Mutational analysis of a minibinder against the tRNA-binding domain of phenylalanine–tRNA ligase

Target sequence: NSLNSELILGYVEQSKQIPDTHLKLNQVNIGTKSLQIVCGASNVDANQFVVIAPINATIANGLTLTSKKIQNYESQGMICALNEIGIDLSVINKEDQLKIYNVSDKNLDLKKYIGSDVK

Starting binder sequence: QNFYYSFVISFLRQNGFLDEDDLDKAYDWVEKAAEILEKYADKIKSLEEIEEVLTEAYESGDIEVIADYFN

Predicted starting complex, target first:
Amino acid sequence: NSLNSELILGYVEQSKQIPDTHLKLNQVNIGTKSLQIVCGASNVDANQFVVIAPINATIANGLTLTSKKIQNYESQGMICALNEIGIDLSVINKEDQLKIYNVSDKNLDLKKYIGSDVK
Amino acid sequence: QNFYYSFVISFLRQNGFLDEDDLDKAYDWVEKAAEILEKYADKIKSLEEIEEVLTEAYESGDIEVIADYFN
């Protein structure tokens, strides 16, 4: 059961480079609260809708998220890449395998769905 | 790509270990770690065990730690 824990629609409200690293410190709104998440993906930036695996979520490949301390910042989950949502790596260009998934929908106002279960 | 390859990628991503300035080195490490884990798959007792040994292998700079752990 790779989806025992919920993946949640989040909105990145702030994304700032951690000096002298490849990492960004992200403040992500998940509806009920904001999570701080350290992420090294090249395409993470503010004002994006993303899929969040919070602490205790188990992603598609079986990894269960725990709190991590990275560059002296607490990281409270993960901003998911496509394989972590369950897309087979074989259909993802190698260049894109390390990028986070940006959620979009032309028919829905995604801000109304921040914090909703994503499956 | 197999289960261990995906797991190792997500392990590195969660821990902030992937450096986009040296992607060839990162992917080489992932491939080698996943191959070792696949070789010893029948001796792996838990995913937490994998996380522990990957952390040790990454931090020590010695990928053979993975094989030593399960051998």
């Amino acid at each position: 059961n790779s989806l025992n824990s919920e993946l949640i629609l989040g909105y990145v409200e702030q994304s700032k480079q951690i000096p002298d690293t490849h990492l960004k410190l992200n403040q992500v709104n998940i509806g009920t609260k904001s999570l701080q998440i350290v992420c090294g993906a090249s395409n993470v930036d503010a004002n994006q809708f993303v899929v969040i695996a919070p602490i205790n979520a188990t992603i598609a490949n079986g990894l269960t998220l725990t709190s991590k301390k990275i560059q002296n910042y607490e990281s409270q989950g993960m901003i998911c890449a496509l394989n972590e949502i369950g897309i087979d790596l074989s259909v993802i260009n190698k260049e894109d395998q390390l990028k986070i998934y940006n959620v979009s929908d032309k028919n829905l106002d995604l801000k109304k769905y921040i914090g909703s279960d994503v499956k | 790509q197999n289960f261990y390859y995906s797991f190792v990628i997500s392990f590195l991503r969660q821990n902030g270990f992937l450096d986009e300035d040296d992607l060839d080195k990162a992917y080489d490490w992932v491939e080698k770690a996943a191959e070792i884990l696949e070789k010893y798959a029948d001796k792996i007792k838990s995913l937490e065990e994998i996380e522990e040994v990957l952390t040790e292998a990454y931090e020590s700079g010695d990928i053979e730690v993975i094989a030593d752990y399960f051998n």

The target was the tRNA-binding domain of the phenylalanine–tRNA ligase beta subunit from Mycoplasma mycoides subsp. mycoides SC. The site combined a polar group of target residues (N61, N83 and E84) with two greasier patches, one around L63 and L65 and the other around L89 and L98.

The 71-residue binder engaged it mainly through helix 1. Binder S6, S10 and R13 addressed the polar group, F7 and Q14 lay against the first patch, and Y5 and I9 against the second. Binder L18, in the following loop, and Y27, in helix 2, also reached target L98.

All structures and binding outcomes were computed, not measured. Each step introduced one or two mutations into the parent, the best binder up to that point.

1. Q1M+Q14Y left predicted binding essentially unchanged. At the binder's N-terminus, methionine rested on target L89 as glutamine had. In helix 1, Y14 kept the contacts with target L65 and K68 and the hydrogen bond to the T66 backbone, but exchanged target L63 for G77 and M78. The ring appeared to shift the packing without a net benefit, and the starting design remained the parent.

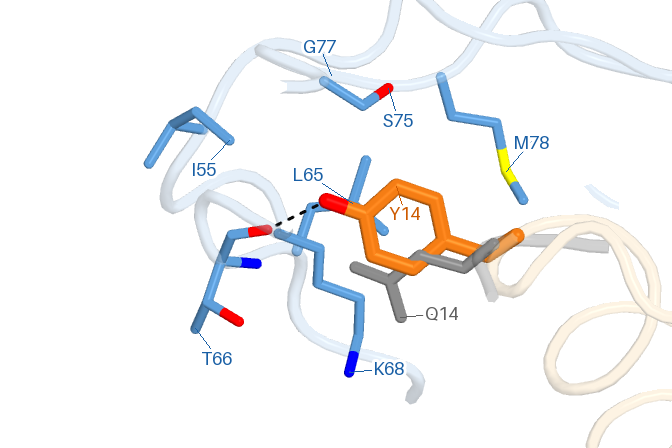
Q14Y near target L65, T66, K68, G77 and M78, with the old side chain in gray, the new one in orange and target residues in blue. Dashes in these pictures mark polar contacts in a single prediction; the text counts only contacts that most of the models share.

2. Q14F was predicted to be tolerated, with no clear advantage. Phenylalanine retained the packing against target L63, L65 and K68 and added M78, but the hydrogen bond to the target T66 backbone disappeared. The extra nonpolar contact may have roughly paid for the lost polar one. The mutation was not carried into the next step.

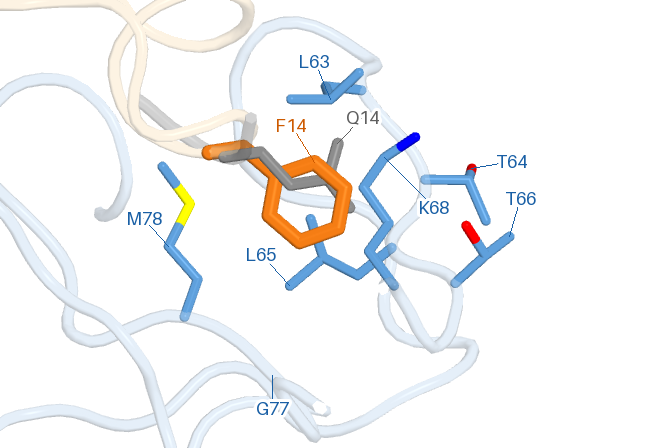
Q14F beside target L63, L65, T66, K68 and M78.

3. S6A+F7Y came out level with the parent in the prediction and was not adopted. In helix 1, A6 kept its backbone hydrogen bond to target N61 but lacked the hydroxyl that had bonded to N61 and N83. Binder Y7 stayed on target L63 and touched G62 in place of N61. The serine hydroxyl seemed dispensable and a different aromatic ring acceptable, although opposing effects could have cancelled.

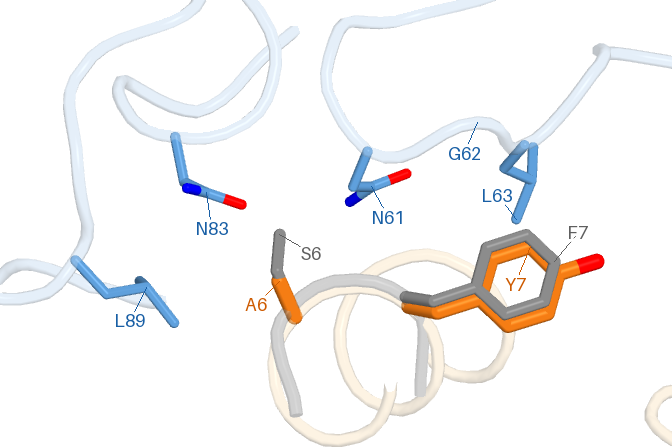
S6A+F7Y with target N61, G62, L63, N83 and L89.

4. With R13Q+Q14N, predicted affinity decreased sharply. Binder R13 had formed a salt bridge with target E84, hydrogen-bonded to the I79 backbone and lain against A81. The neutral, shorter glutamine replaced these interactions with a hydrogen bond to the target L98 backbone. Binder N14 reached target M78 but gave up L65 and T66. Removal of the arginine was a plausible main cause, though this pair could not separate the two mutations.

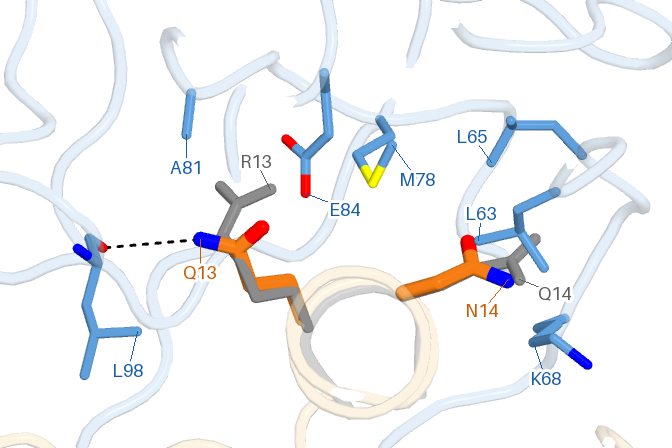
R13Q+Q14N among target L63, L65, K68, M78, A81, E84 and L98.

5. F7S+D19P was predicted to be severely damaging. Binder F7 had covered target N61 and L63, whereas the small serine made no lasting contact. In the loop, P19 lost the aspartate's marginal contact with target H22, and neighbouring binder L18 lost its backbone hydrogen bond to that histidine. Both the missing ring and proline's constraint on the loop may have contributed.

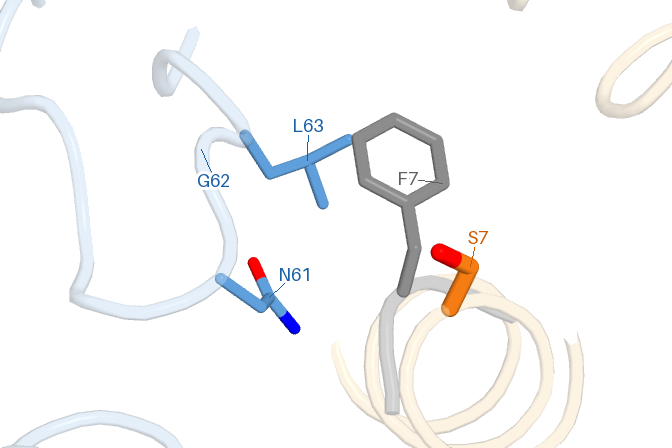
F7S opposite target N61, G62 and L63.

6. F7N reduced predicted binding. Asparagine made a hydrogen bond to the target N61 backbone but left target L63, which also lost its contacts with binder Q14 and E51. This single mutation suggested that nonpolar cover over the leucine was worth more at position 7 than an added hydrogen bond.

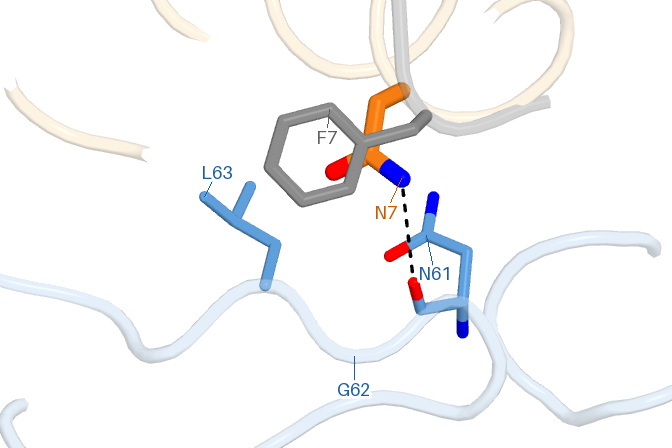
F7N beside target N61, G62 and L63.

7. The modelled interface deteriorated with F7M+N15D. Binder M7 only grazed target N61 and did not pack against L63. Further along helix 1, D15 turned a faint contact with target K68 into a salt bridge, while binder Q14 lost its bond to the target T66 backbone. A flexible hydrophobic chain may be a poor substitute for a flat ring, although the aspartate could have shared responsibility.

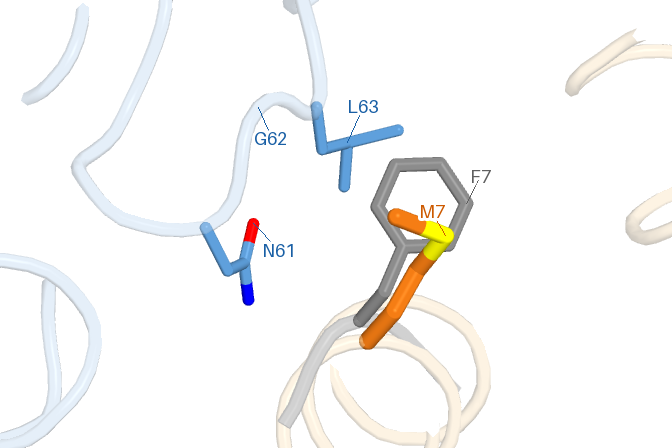
F7M with target N61, G62 and L63.

8. R13E+Y27R came out far behind in the prediction. Binder E13 touched target M78 but lost the interactions with I79 and A81, and placed a negative charge near target E84, formerly a salt-bridge partner. In helix 2, R27 kept the tyrosine's interactions with target K94 but lost L98. Charge repulsion was a likely contributor, possibly compounded by the thinner hydrophobic packing.

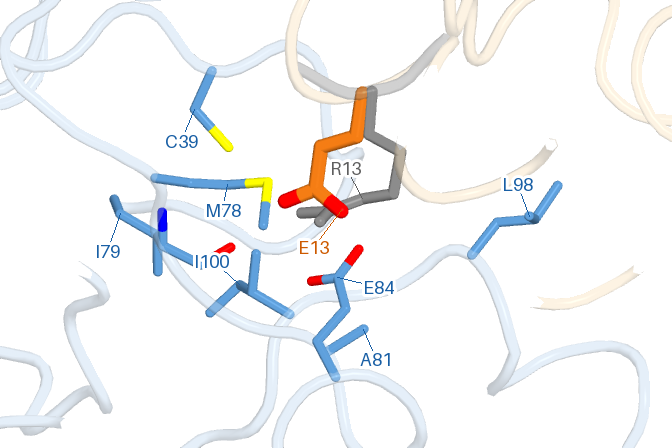
R13E among target M78, I79, A81, E84 and L98.

9. L18D+Y27F improved predicted binding, and this design became the parent. In the loop, D18 bonded to target H22 through its side chain, where leucine had used its backbone, and added contact with target G40 while retaining L98. Binder F27 lost the hydrogen bond to the target K94 backbone but lay against Q97 as well as K94 and L98. Elsewhere, the binder D19 backbone gained a bond to target H22, while binder Q14 and E20 lost theirs to target T66 and S42. Better polar pairing at the histidine, broader ring packing or both could explain the gain; neither mutation was tested alone.

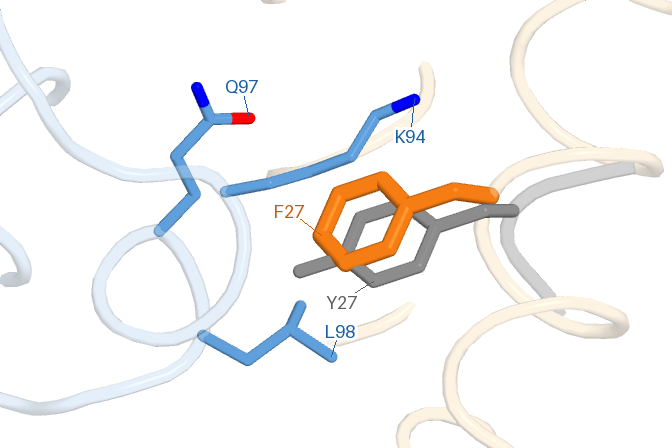
Y27F alongside target K94, Q97 and L98.

10. R13M greatly reduced predicted binding relative to the new parent. Methionine found nonpolar contacts with target A41, L98 and I100, and its backbone bonded to that of target G40. However, the salt bridge with target E84, the bond to I79 and the contact with A81 were gone. This step isolated position 13 and indicated that hydrophobic packing could not replace arginine's charged, hydrogen-donating tip.

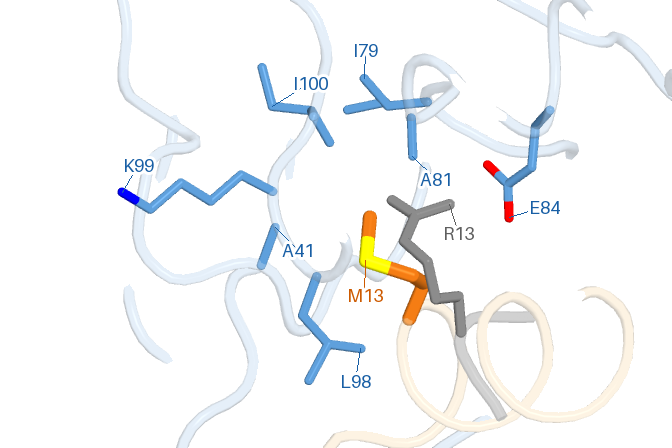
R13M among target A41, I79, A81, E84, L98 and I100.

11. Q14F, now added to L18D+Y27F, increased predicted affinity and was carried forward. The ring kept glutamine's contacts with target L63, L65 and K68 and extended to T66 and M78. Binder Y5 gained a hydrogen bond to target Q97, and the binder S6 backbone gained one to target N83, although the two bonds to target H22 acquired in step 9 were lost. Unlike in step 2, the parent's Q14 had no bond to target T66 to surrender, which may explain why the same mutation now paid off. The accompanying changes along helix 1 may also have mattered.

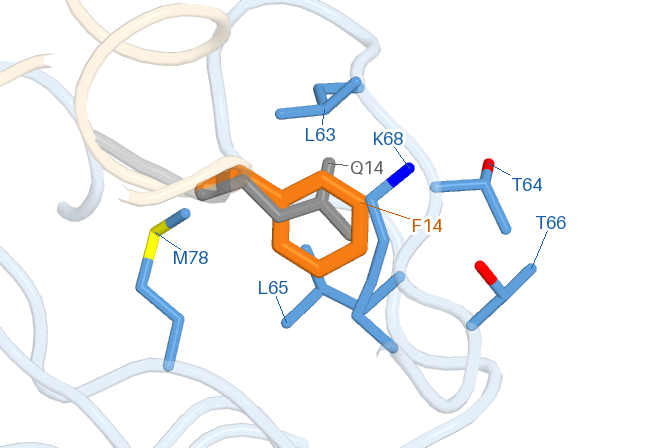
Q14F with target L63, T64, L65, T66, K68 and M78.

12. V8A+E64K came out behind this parent in the prediction. Neither binder position, in helices 1 and 4 respectively, made sustained contact with the target before or after mutation. Binder D21 lost its hold on target H22 as D18 regained a bond there, and binder E51 left target L63. Direct contacts did not explain the result; an effect on the binder's own packing or charge was possible.

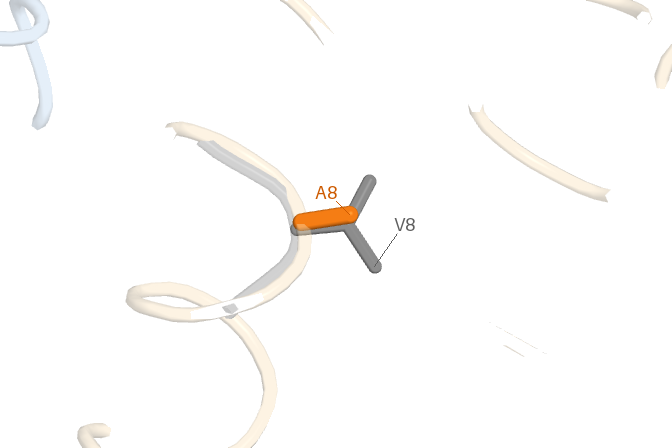
V8A, with no target residue near enough to be drawn.

13. Predicted binding was unchanged by Q1N. In this parent the N-terminal glutamine had no persistent partner on the target, and the shorter asparagine found none either. Exchanging one amide for another left the other contacts as they were, and the parent was retained.

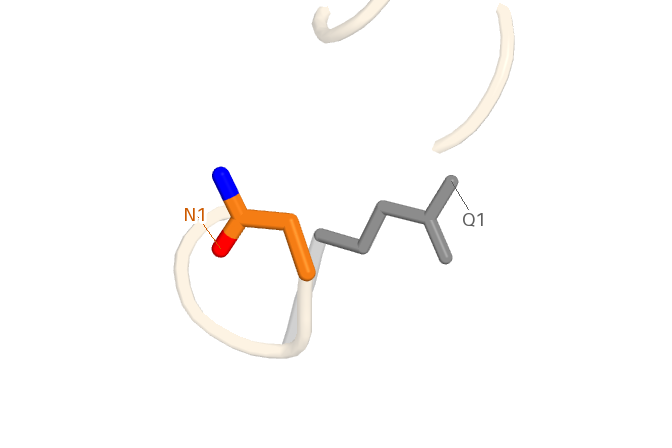
Q1N, with no target residue within drawing range.

14. N2L decreased predicted affinity. Binder N2, at the start of helix 1, had made no stable target contact, and leucine only brushed target D88, an acidic residue poorly matched to a nonpolar side chain. Binder S6 gained contact with target L89 but lost its backbone bond to N83. A small disturbance of this end of the helix may have been responsible.

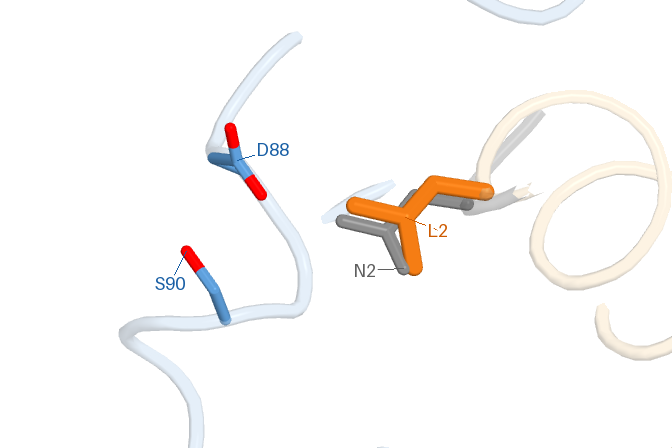
N2L near target D88 and S90.

15. The binder mutation L23I was predicted to be damaging. In helix 2, isoleucine packed against target L98, which leucine had scarcely reached. However, hydrogen bonds from binder Y5, the S6 backbone and D21 to target Q97, N83 and H22, respectively, were lost. Isoleucine branches close to the backbone and suits helices less well, so it may have altered how the binder sat despite the closer local contact.

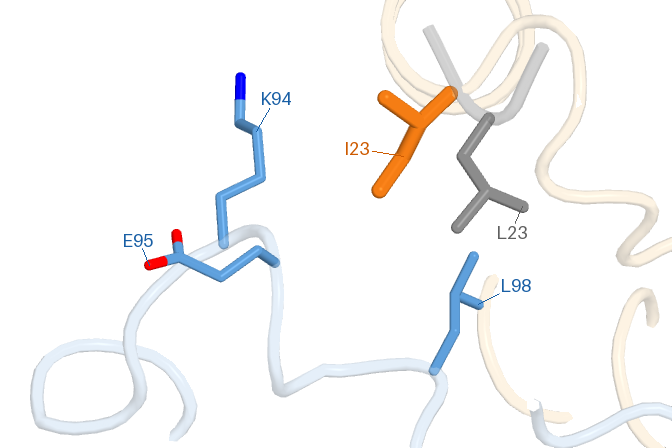
Binder L23I near target K94, E95 and L98.

16. With binder L23S+Y58Q, the modelled interface deteriorated markedly. Serine, like leucine, only skimmed target L98, and position 58 in helix 3 had no consistent target contact in either form. Even so, binder F3 left target N61, and the Y5 and S6 bonds gained in step 11 disappeared. The effect appeared indirect: replacing two bulky residues with smaller polar ones may have weakened the support behind helix 1.

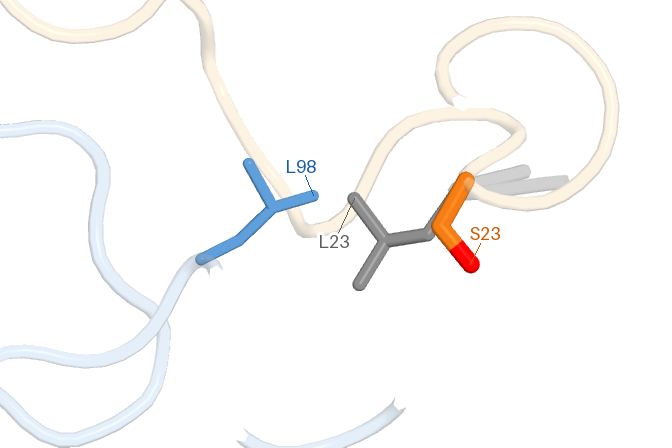
Binder L23S beside target L98.

17. F7Q+E20Y reduced predicted binding. Much like asparagine in step 6, Q7 bonded to the target N61 backbone but abandoned L63. In the loop, Y20 made no sustained contact where glutamate had lightly touched target H22. A new salt bridge between binder E51 and target K68 appeared, but the Y5 and S6 bonds from step 11 were lost again. The result fitted a preference for a ring at position 7, without excluding a cost from E20Y.

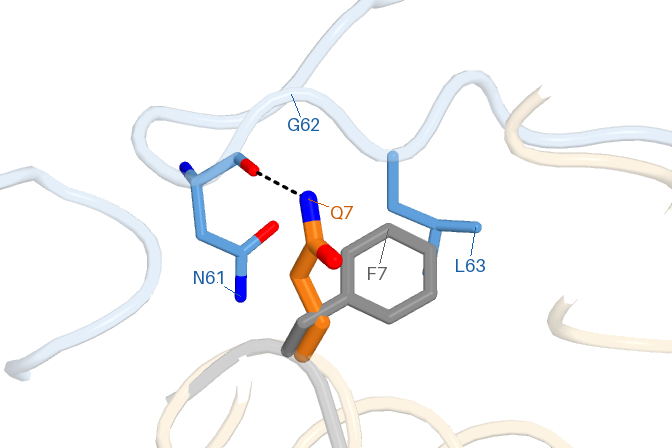
F7Q opposite target N61, G62 and L63.

The best design was that of step 11, carrying Q14F+L18D+Y27F. It came out ahead of the starting binder in the prediction, and its interface was modelled with confidence.

Final binder sequence: QNFYYSFVISFLRFNGFDDEDDLDKAFDWVEKAAEILEKYADKIKSLEEIEEVLTEAYESGDIEVIADYFN

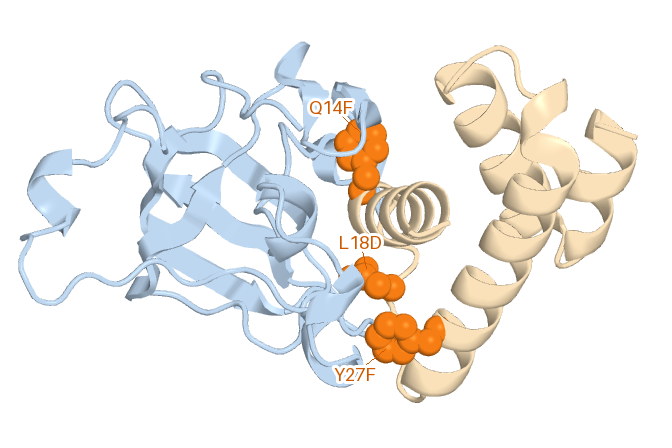
The whole final complex, with the target in pale blue, the binder in pale orange and the Q14F+L18D+Y27F side chains as orange spheres.

Overall, the predictions favored a binder whose helix 1 combined a polar anchor with flanking nonpolar contacts. Position 13 called for arginine, paired with target E84 and the I79 backbone. Position 7 called for an aromatic ring on target L63, either phenylalanine or, as tolerated alongside S6A, tyrosine. Phenylalanine at position 14 spanned target L63, L65, K68 and M78, but helped only once binder D18 and F27 were present. That pair, favored jointly, placed a small acidic loop residue by target G40 and a nonpolar ring on target K94, Q97 and L98. Binder Y5 and I9 covered target L89, and binder S10 bonded to target N61, N83 and E84, although these three binder positions were never varied.

The predictions disfavored designs with a neutral or acidic residue at position 13 or a non-aromatic one at position 7, even when new hydrogen bonds appeared. They also favored keeping binder N2 and L23, and argued for caution at positions 8, 58 and 64, which were changed only in paired mutations: having little contact with the target did not make a position safe to alter.